A phenylalanine on a strand, with a valine and a proline close by, gives this binding site its greasy centre. The target is an MD-2-related lipid-recognition domain-containing protein from lice (Phthiraptera), and the binder is a helical miniprotein of 67 residues.

Target sequence: MDLTQFVVFSLLSLAVFAGADECFRGAGLKENNRVSLSNCDKPPCLLKKKTTTTVELKFTPKQDVHKLTNAVYAEILGVPFPFIGVDGANVCEKIFDASTGAKASCPLQAGKDYIYKDQFKILEVYPKIKVLVHWALRNENNNDVLCFEVPAKIVS

Starting binder: MNNFKSYEERQKISLIIQKLLGEFGEANKKNGKNPKIREYYRREMEKYLSPEMMKKMDRIMDELEEE

Modelled complex:
């Protein structure tokens, strides 16, 4: 391997490190207008059983994205509980061009602005407890393209 | 070991645990703290979870009793 390949490898490692360290906290829900959850202006978000919560996330990928998979779960005291029916899905068909509103598709272009739109159901069987909602979009290498966390409480 | 369960099987187990925790929480609100009720739900979850994970469930059950 020559120095050129070593430099490329080092830059890729930095990108992975930057994407893996920090998830956007729910305190920024009002800030920047990048994250929108239905019926939630200020955390903690009240997630009413038998309802559907909608999510809109604005993002600009730093690299081309060929596959986009979500990771969606509630953490209760550090234990992850996936939201059934939404966790682990390919979400390329849920991406829109932010400037035109037109439906986009993978591959997504680095530097271009997109909106991700999705939803999740609050099941009747869920415990009524404080949770930390975690929502990540991961590329083909399982690295975060977008990650946010928001305090919530499951209610009746 | 960690690759022996499918993603679908792990999701099924997670849903069972969420249901048991939900039922425990409702029983606790209706009856108050009751060691027999708590032991019943603890035994049901033990069928699916390691002792290490059960210690985490105990802390979640503590929080449900405080609600």
């Amino acid at each position: 391997m020559d120095l050129t390949q070593f430099v490329v490898f080092s830059l890729l490692s930095l990108a992975v490190f930057a994407g893996a360290d920090e998830c956007f906290r729910g305190a920024g829900l009002k800030e920047n207008n990048r994250v929108s959850l239905s019926n939630c202006d200020k955390p903690p978000c009240l997630l009413k059983k038998k309802t559907t919560t909608t999510v809109e996330l604005k993002f600009t990928p730093k690299q081309d994205v060929h596959k986009l998979t979500n990771a969606v779960y509630a953490e209760i005291l550090g234990v992850p509980f996936p939201f059934i029916g939404v966790d682990g899905a390919n979400v390329c068909e849920k991406i829109f061009d932010a400037s035109t509103g037109a439906k986009a598709s993978c591959p997504l272009q680095a530097g271009k602005d997109y909106i991700y739109k999705d939803q999740f159901k609050i099941l009747e069987v869920y415990p009524k407890i404080k949770v930390l909602v975690h929502w990540a979009l991961r590329n083909e290498n399982n690295n975060d393209v977008l990650c946010f966390e928001v305090p919530a409480k499951i209610v009746s | 070991m960690n690759n022996f369960k499918s993603y679908e099987e792990r999701q099924k187990i997670s849903l069972i645990i969420q249901k048991l925790l939900g039922e425990f929480g409702e029983a606790n609100k209706k009856n108050g703290k009751n060691p027999k009720i708590r032991e019943y739900y603890r035994r049901e979850m033990e069928k699916y979870l390691s002792p290490e994970m059960m210690k985490k469930m105990d802390r979640i059950m503590d929080e449900l009793e405080e609600e």

Every structure and outcome here is computed, and no binding has been measured. At the start, the binder's first and third helices meet over that phenylalanine, the target's Phe81. Each step mutates the parent sequence, meaning the best design so far, and is ranked against it.

## Step 1: I60F

The binder's Ile60, in helix 3, rests against the target's Ile76, Leu77, Val79 and Phe81. With I60F the design ranks far worse, and no reliable binding pose emerges. Phenylalanine is just as hydrophobic, so the likely trouble is shape: a rigid ring may not fit where the branched chain does.

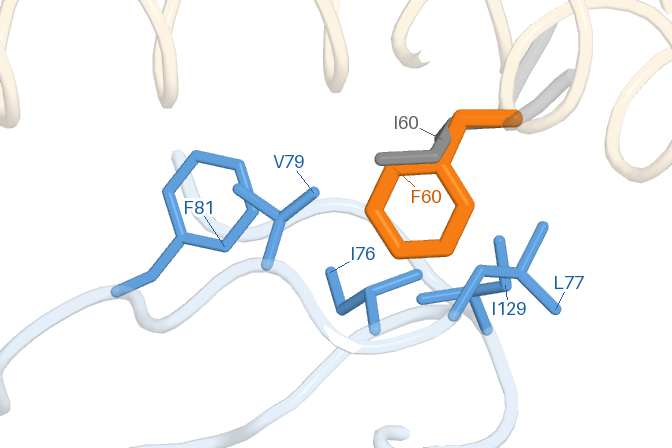
I60F laid onto the earlier pose near Ile76, Leu77, Val79 and Phe81, with the old side chain gray, the new one orange and target residues blue. Only one of the repeated predictions is pictured each time, with dashes for its possible hydrogen bonds; the text goes by what most predictions agree on, which may be fewer bonds.

## Step 2: L15W/G22K

In helix 1, Leu15 grazes the target's Ile84, Leu123 and Val125, while Gly22 brushes Val125, Tyr126 and Pro127. L15W/G22K ranks far worse. The complex becomes too uncertain to read. Either larger side chain could crowd the surface around Val125, but their effects cannot be separated.

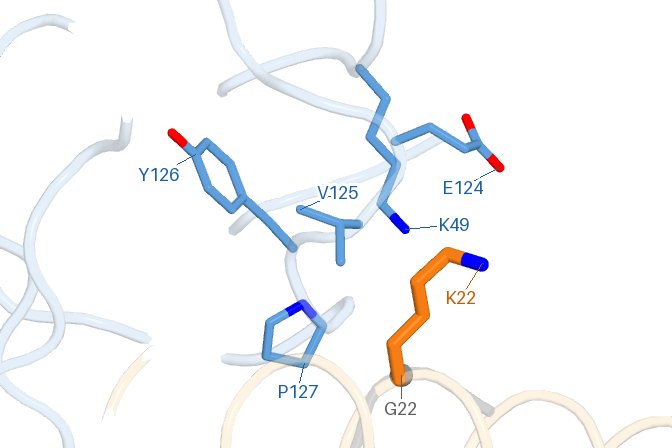
G22K beside the target's Lys49 and Glu124 through Pro127.

## Step 3: R59I

Arg59 of helix 3 makes only glancing contact with the target's Leu77. R59I leaves the design ranking far worse. Ile59 does pack against Leu77, so the contacts do not explain the drop. One possibility is that the helix suffers from trading a charged residue for a beta-branched one.

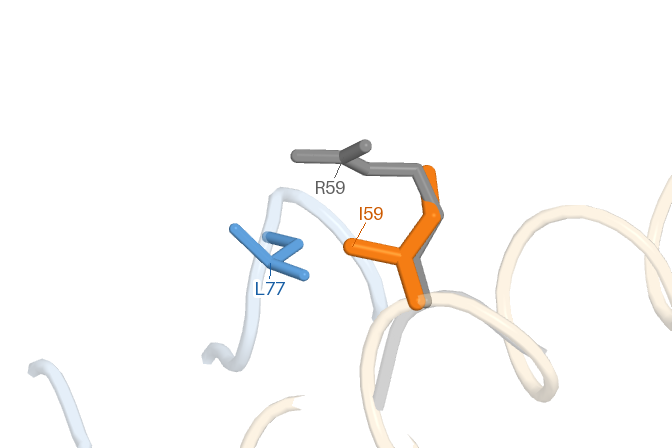
R59I next to the target's Leu77.

## Step 4: I60D

I60D returns to the binder's isoleucine that sits among the target's Ile76, Leu77, Val79 and Phe81. The variant ranks far worse and finds no dependable pose. Burying a carboxylate among hydrocarbon side chains means stripping away its water with nothing in exchange, which probably accounts for the loss.

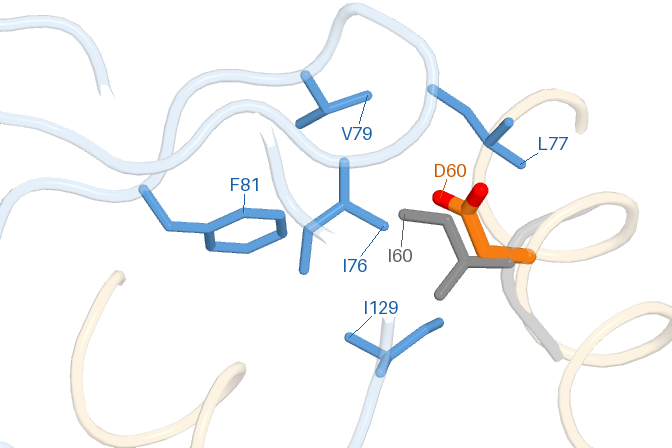
I60D overlaid on the earlier pose, among Ile76, Leu77, Val79 and Phe81.

## Step 5: M53I

Earlier in helix 3, Met53 lies against the target's Val79. M53I ranks worse than the parent sequence. Ile53 keeps no consistent contact with the target, suggesting that methionine's length and flexibility are what let this position reach the valine.

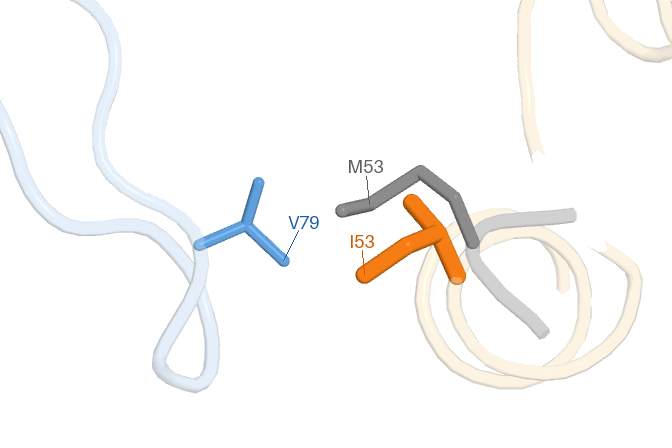
M53I near the target's Val79.

## Step 6: L21F/E67Q

The binder's Leu21 packs against the target's Phe81 and Pro127, and its terminal Glu67 forms a salt bridge with Lys153. Together, L21F/E67Q rank far worse, with no trustworthy placement of the binder. The ring may be too bulky, or the lost charge may matter; the pair cannot tell us which.

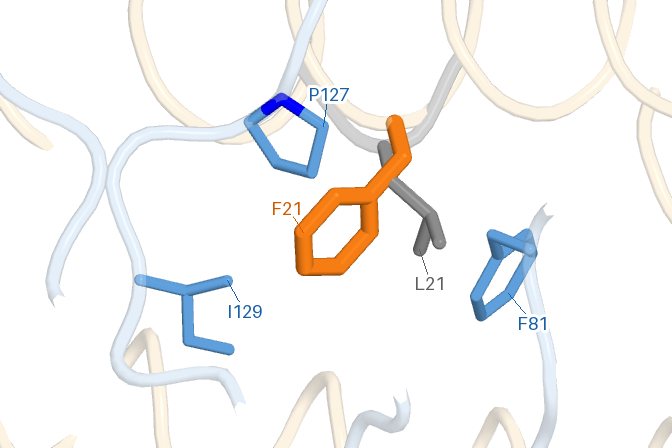
L21F set onto the earlier pose, by Phe81, Pro127 and Ile129.

## Step 7: Y7E

Tyr7, early in helix 1, hydrogen-bonds to both the side chain and the backbone of the target's Asp87. After Y7E, the design ranks worse. Glu7 holds no lasting contact, plausibly because it is shorter and its negative charge is repelled by the aspartate.

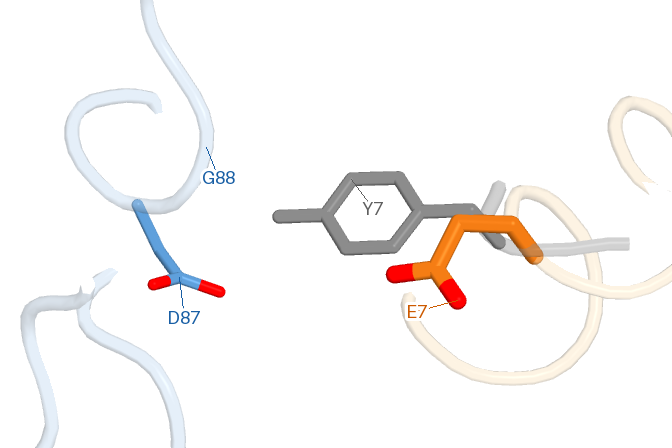
Y7E near the target's Asp87 and Gly88.

## Step 8: L15W/L21E

The binder's Leu15 skims the target's Ile84, Leu123 and Val125, and Leu21 leans on Phe81 and Pro127. L15W/L21E ranks far worse, and the pose is unresolved. A charge would suit Leu21's nonpolar surroundings poorly, but Trp15 is shared with step 2 and remains equally suspect.

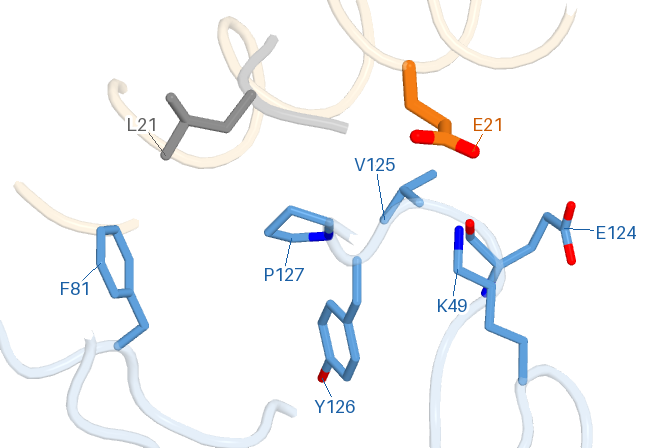
L21E superposed on the earlier pose, with Lys49, Phe81 and Glu124 through Pro127.

## Step 9: L64M/E67L

At the binder's C-terminal end, Leu64 contacts the target's Ile129 and Glu67 pairs with Lys153. The double mutation L64M/E67L ranks far worse. No convincing complex forms in the prediction. Leucine cannot make a salt bridge and may be ill suited to this polar spot, though the methionine could also contribute.

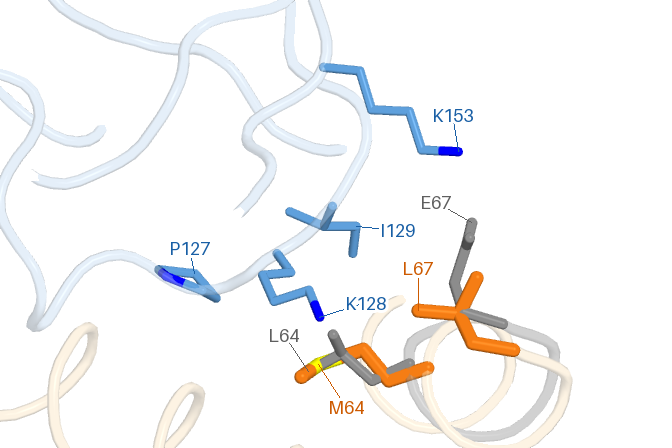
L64M/E67L by the target's Pro127, Lys128, Ile129 and Lys153.

## Step 10: Q18E/E67V

Gln18, in helix 1, lies on the target's Phe81 and Tyr126, while the binder's Glu67 bridges to Lys153. With Q18E/E67V the ranking is far worse and the binder's position is uncertain. Pressing a negative charge against aromatic rings is probably costly, but the simultaneous loss of the salt bridge clouds that reading.

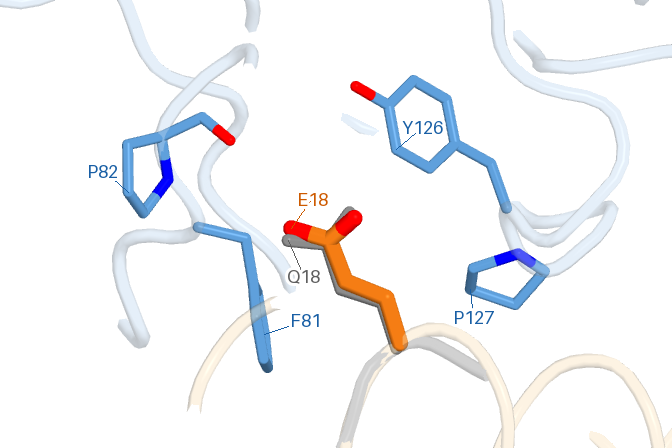
Q18E placed on the earlier pose, near Phe81, Pro82, Tyr126 and Pro127.

## Step 11: K29R/L64M

The binder's Lys29 sits close to a like charge, the target's Lys128, and Leu64 touches Ile129. K29R/L64M ranks worse. Arg29 now packs against Lys128 but is still positive, and Met64 retains the Ile129 contact. Pushing like charges together may be the cost, although neither mutation is tested alone.

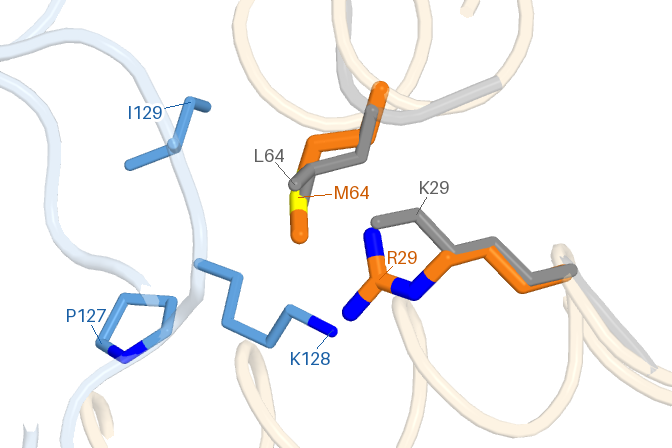
K29R/L64M near Pro127, Lys128 and Ile129, with the old binder laid onto the new pose.

## Step 12: Q11M/Q18N

Two glutamines in helix 1 change: Gln11, which touches the target's Ile84, and Gln18, which lies on Phe81 and Tyr126. Q11M/Q18N ranks far worse, leaving no credible pose. Asparagine may be too short and polar to cover the rings, though Met11 could be responsible too.

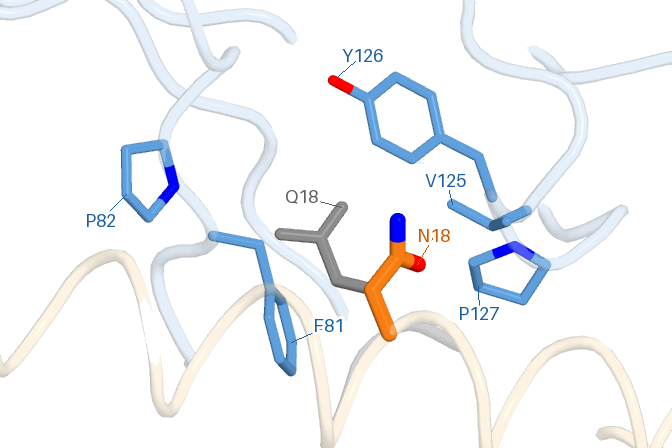
Q18N laid onto the earlier pose, by Phe81, Pro82, Val125, Tyr126 and Pro127.

## Step 13: N2L/K29E

The binder's Asn2 has no regular contact with the target, while Lys29 faces the positive Lys128. N2L/K29E ranks better and becomes the parent sequence. Glu29 forms a salt bridge with Lys128, taking over from the binder's Glu26, which now lies near the target's like-charged Glu124. Turning repulsion into attraction is the likely gain, since Leu2 also stays clear of the target, but the two are not separated.

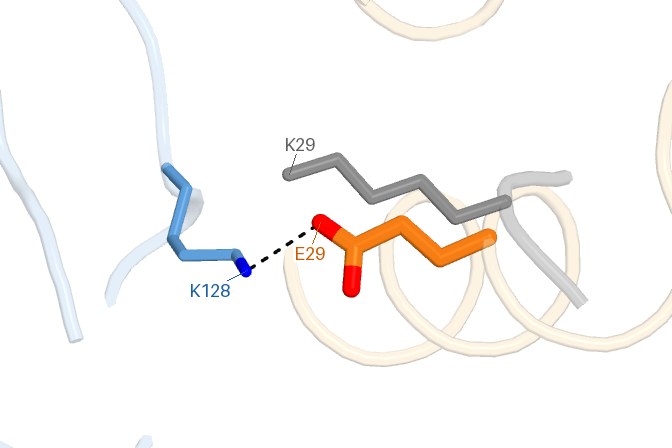
K29E beside the target's Lys128.

## Step 14: Q18M

In this parent sequence, Gln18 packs on the target's Phe81 and Tyr126 and hydrogen-bonds to the backbone of Pro82. Q18M ranks better and is carried forward. Met18 gives up the hydrogen bond but keeps both rings and adds Ile76 and Pro127. A flexible nonpolar chain of similar length apparently fills this hydrophobic patch better than an amide does.

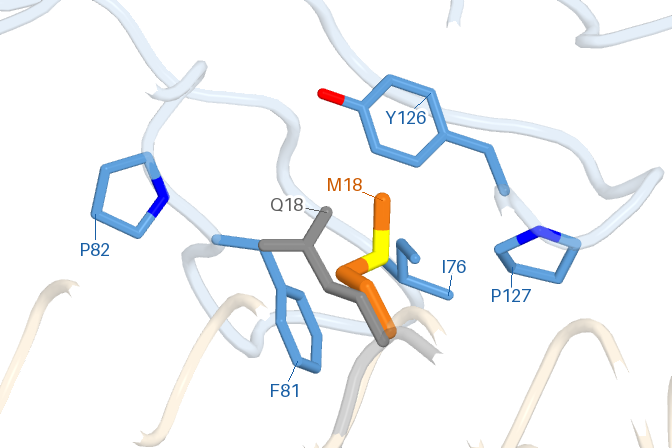
Q18M among the target's Ile76, Phe81, Pro82, Tyr126 and Pro127.

## Step 15: Y7F

Y7F removes the hydroxyl from the binder's Tyr7, which hydrogen-bonds to the target's Asp87. The ranking is about the same, so the parent sequence keeps tyrosine. Phe7 packs against Asp87 and Gly88 instead. Set beside Y7E, this suggests that an aromatic ring serves here even without the hydrogen bonds.

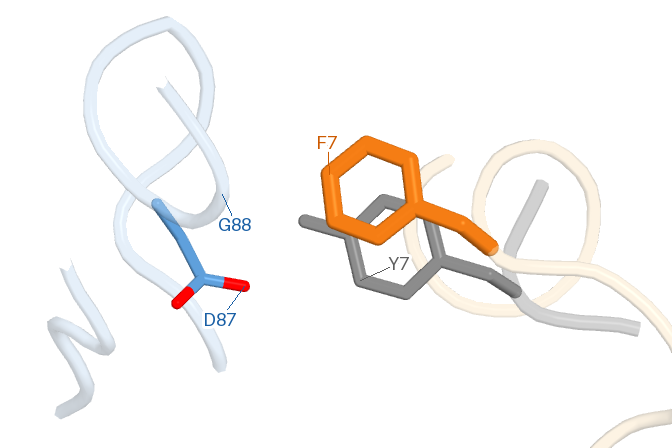
Y7F by the target's Asp87 and Gly88.

## Step 16: S14G/M18I

The binder's Ser14 rests on the target's Pro82, and Met18 spans Ile76, Phe81, Tyr126 and Pro127. S14G/M18I ranks far worse. Gly14 only grazes Phe81, and Ile18 retains just Phe81 and Pro127. Nearby, Tyr7 loses its bond to the Asp87 backbone, and Gln11 loses its contacts with Ile84 and Asp87. Both mutations reduce reach, and glycine can loosen a helix, so either could unseat this stretch.

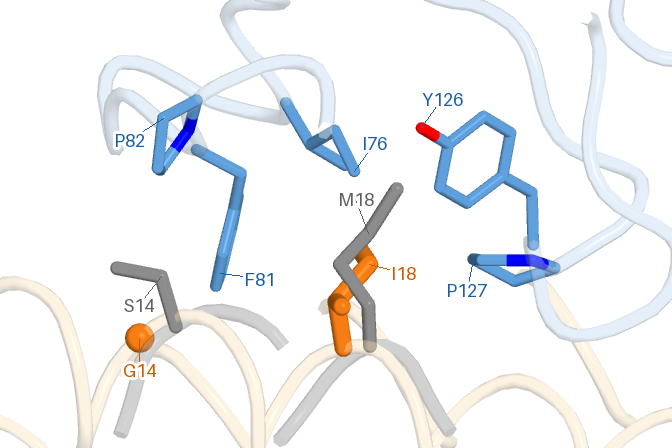
S14G/M18I near the target's Ile76, Phe81, Pro82, Tyr126 and Pro127.

## Step 17: G22N/E67Q

The binder's Gly22 lightly touches the target's Val125, Tyr126 and Pro127, and Glu67 by now has no stable partner. G22N/E67Q ranks better, giving a new parent sequence. Asn22 packs on all three loop residues and hydrogen-bonds to Lys49 and the Glu124 backbone, while Gln67 bonds to the Lys128 backbone. The binder's Met18 also picks up Ile84 as Gln11 and Leu15 release it.

Neutral amides seem well matched to these polar groups, though neither earns the credit alone. E67Q's appearance here casts more suspicion on L21F in step 6, with the caveat that the parent sequence differs.

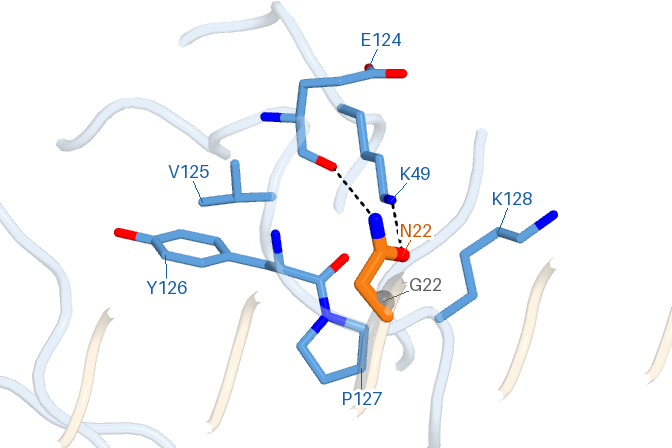
G22N with the target's Lys49 and Glu124 through Lys128.

## Step 18: Q11H/I17V

The binder's Gln11 now touches the target's Pro82 and hydrogen-bonds to Asp87, and Ile17 packs on Phe81. Q11H/I17V ranks about level with the parent sequence and is not kept. His11 preserves both contacts and adds packing on Ile84 and Asp87, Val17 still reaches Phe81, and Tyr7 gains contacts with Gly88. The mutations may each be tolerated, or may offset one another.

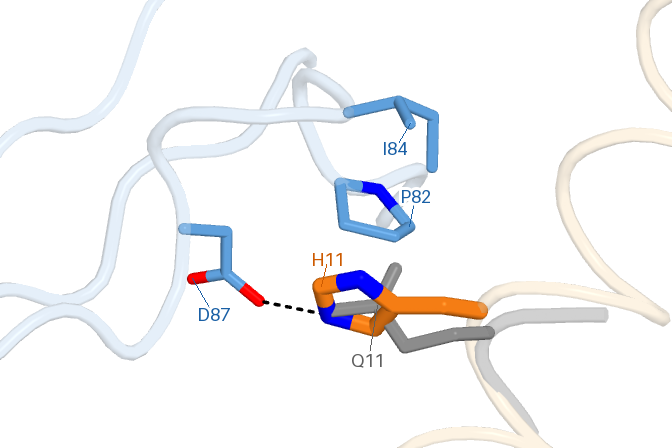
Q11H near the target's Pro82, Ile84 and Asp87.

## Step 19: K19Y/L21G

In helix 1, Lys19 just brushes the target's Val125, and Leu21 packs on Pro127. With K19Y/L21G, the design ranks far worse. Tyr19 gets no better hold on Val125, and Gly21 scarcely meets Pro127. The binder's Met57 also loses Val79, though Leu15 regains Ile84. A gap left by the leucine is a plausible cause, but the tyrosine is not cleared.

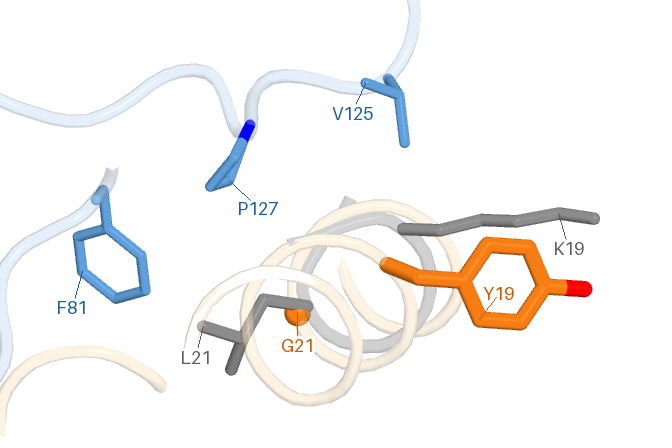
K19Y/L21G by the target's Phe81, Val125 and Pro127.

## What the target wants

The best design overall comes from step 17 and carries N2L/Q18M/G22N/K29E/E67Q. It ranks far better than the starting binder, with a confidently predicted interface.

Final binder: MLNFKSYEERQKISLIIMKLLNEFGEANEKNGKNPKIREYYRREMEKYLSPEMMKKMDRIMDELEEQ

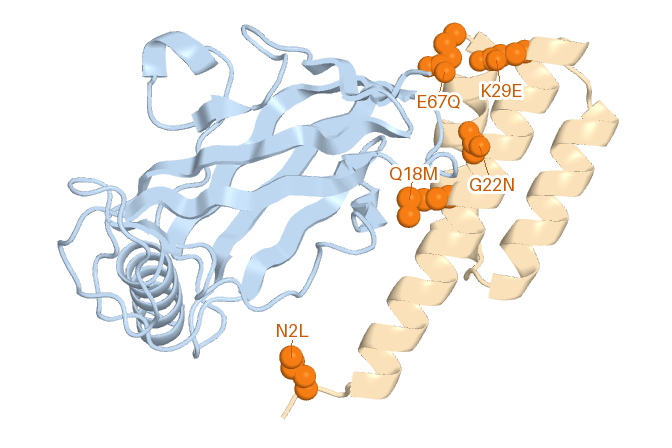
The final complex, with the target pale blue, the binder pale orange and side chains that differ from the start as orange spheres.

The predictions favor a well-fitted hydrophobic core over the target's Val79, Phe81 and Pro127. On the binder, the clearest preferences are methionine at 18, isoleucine at 60 and a long, flexible methionine at 53. Ile17, Leu21 and Met57 complete this core, with Ser14 against Pro82 and Leu64 against Ile129.

Around the rim, they favor an aromatic ring at binder position 7 and a hydrogen-bonding side chain at 11, both near the target's Asp87. With less certainty, because the mutations come in pairs, they favor an acid at 29 facing Lys128, a small amide at 22 by Lys49 and the Glu124 backbone, and glutamine at 67.

They argue against a ring or an acid at 60, an acid at 7, and isoleucine at 53 or 59. The paired mutations also counsel caution with tryptophan at 15, glycine at 14, a charged, short or beta-branched residue at 18, replacing Leu21, and a positive charge opposite Lys128.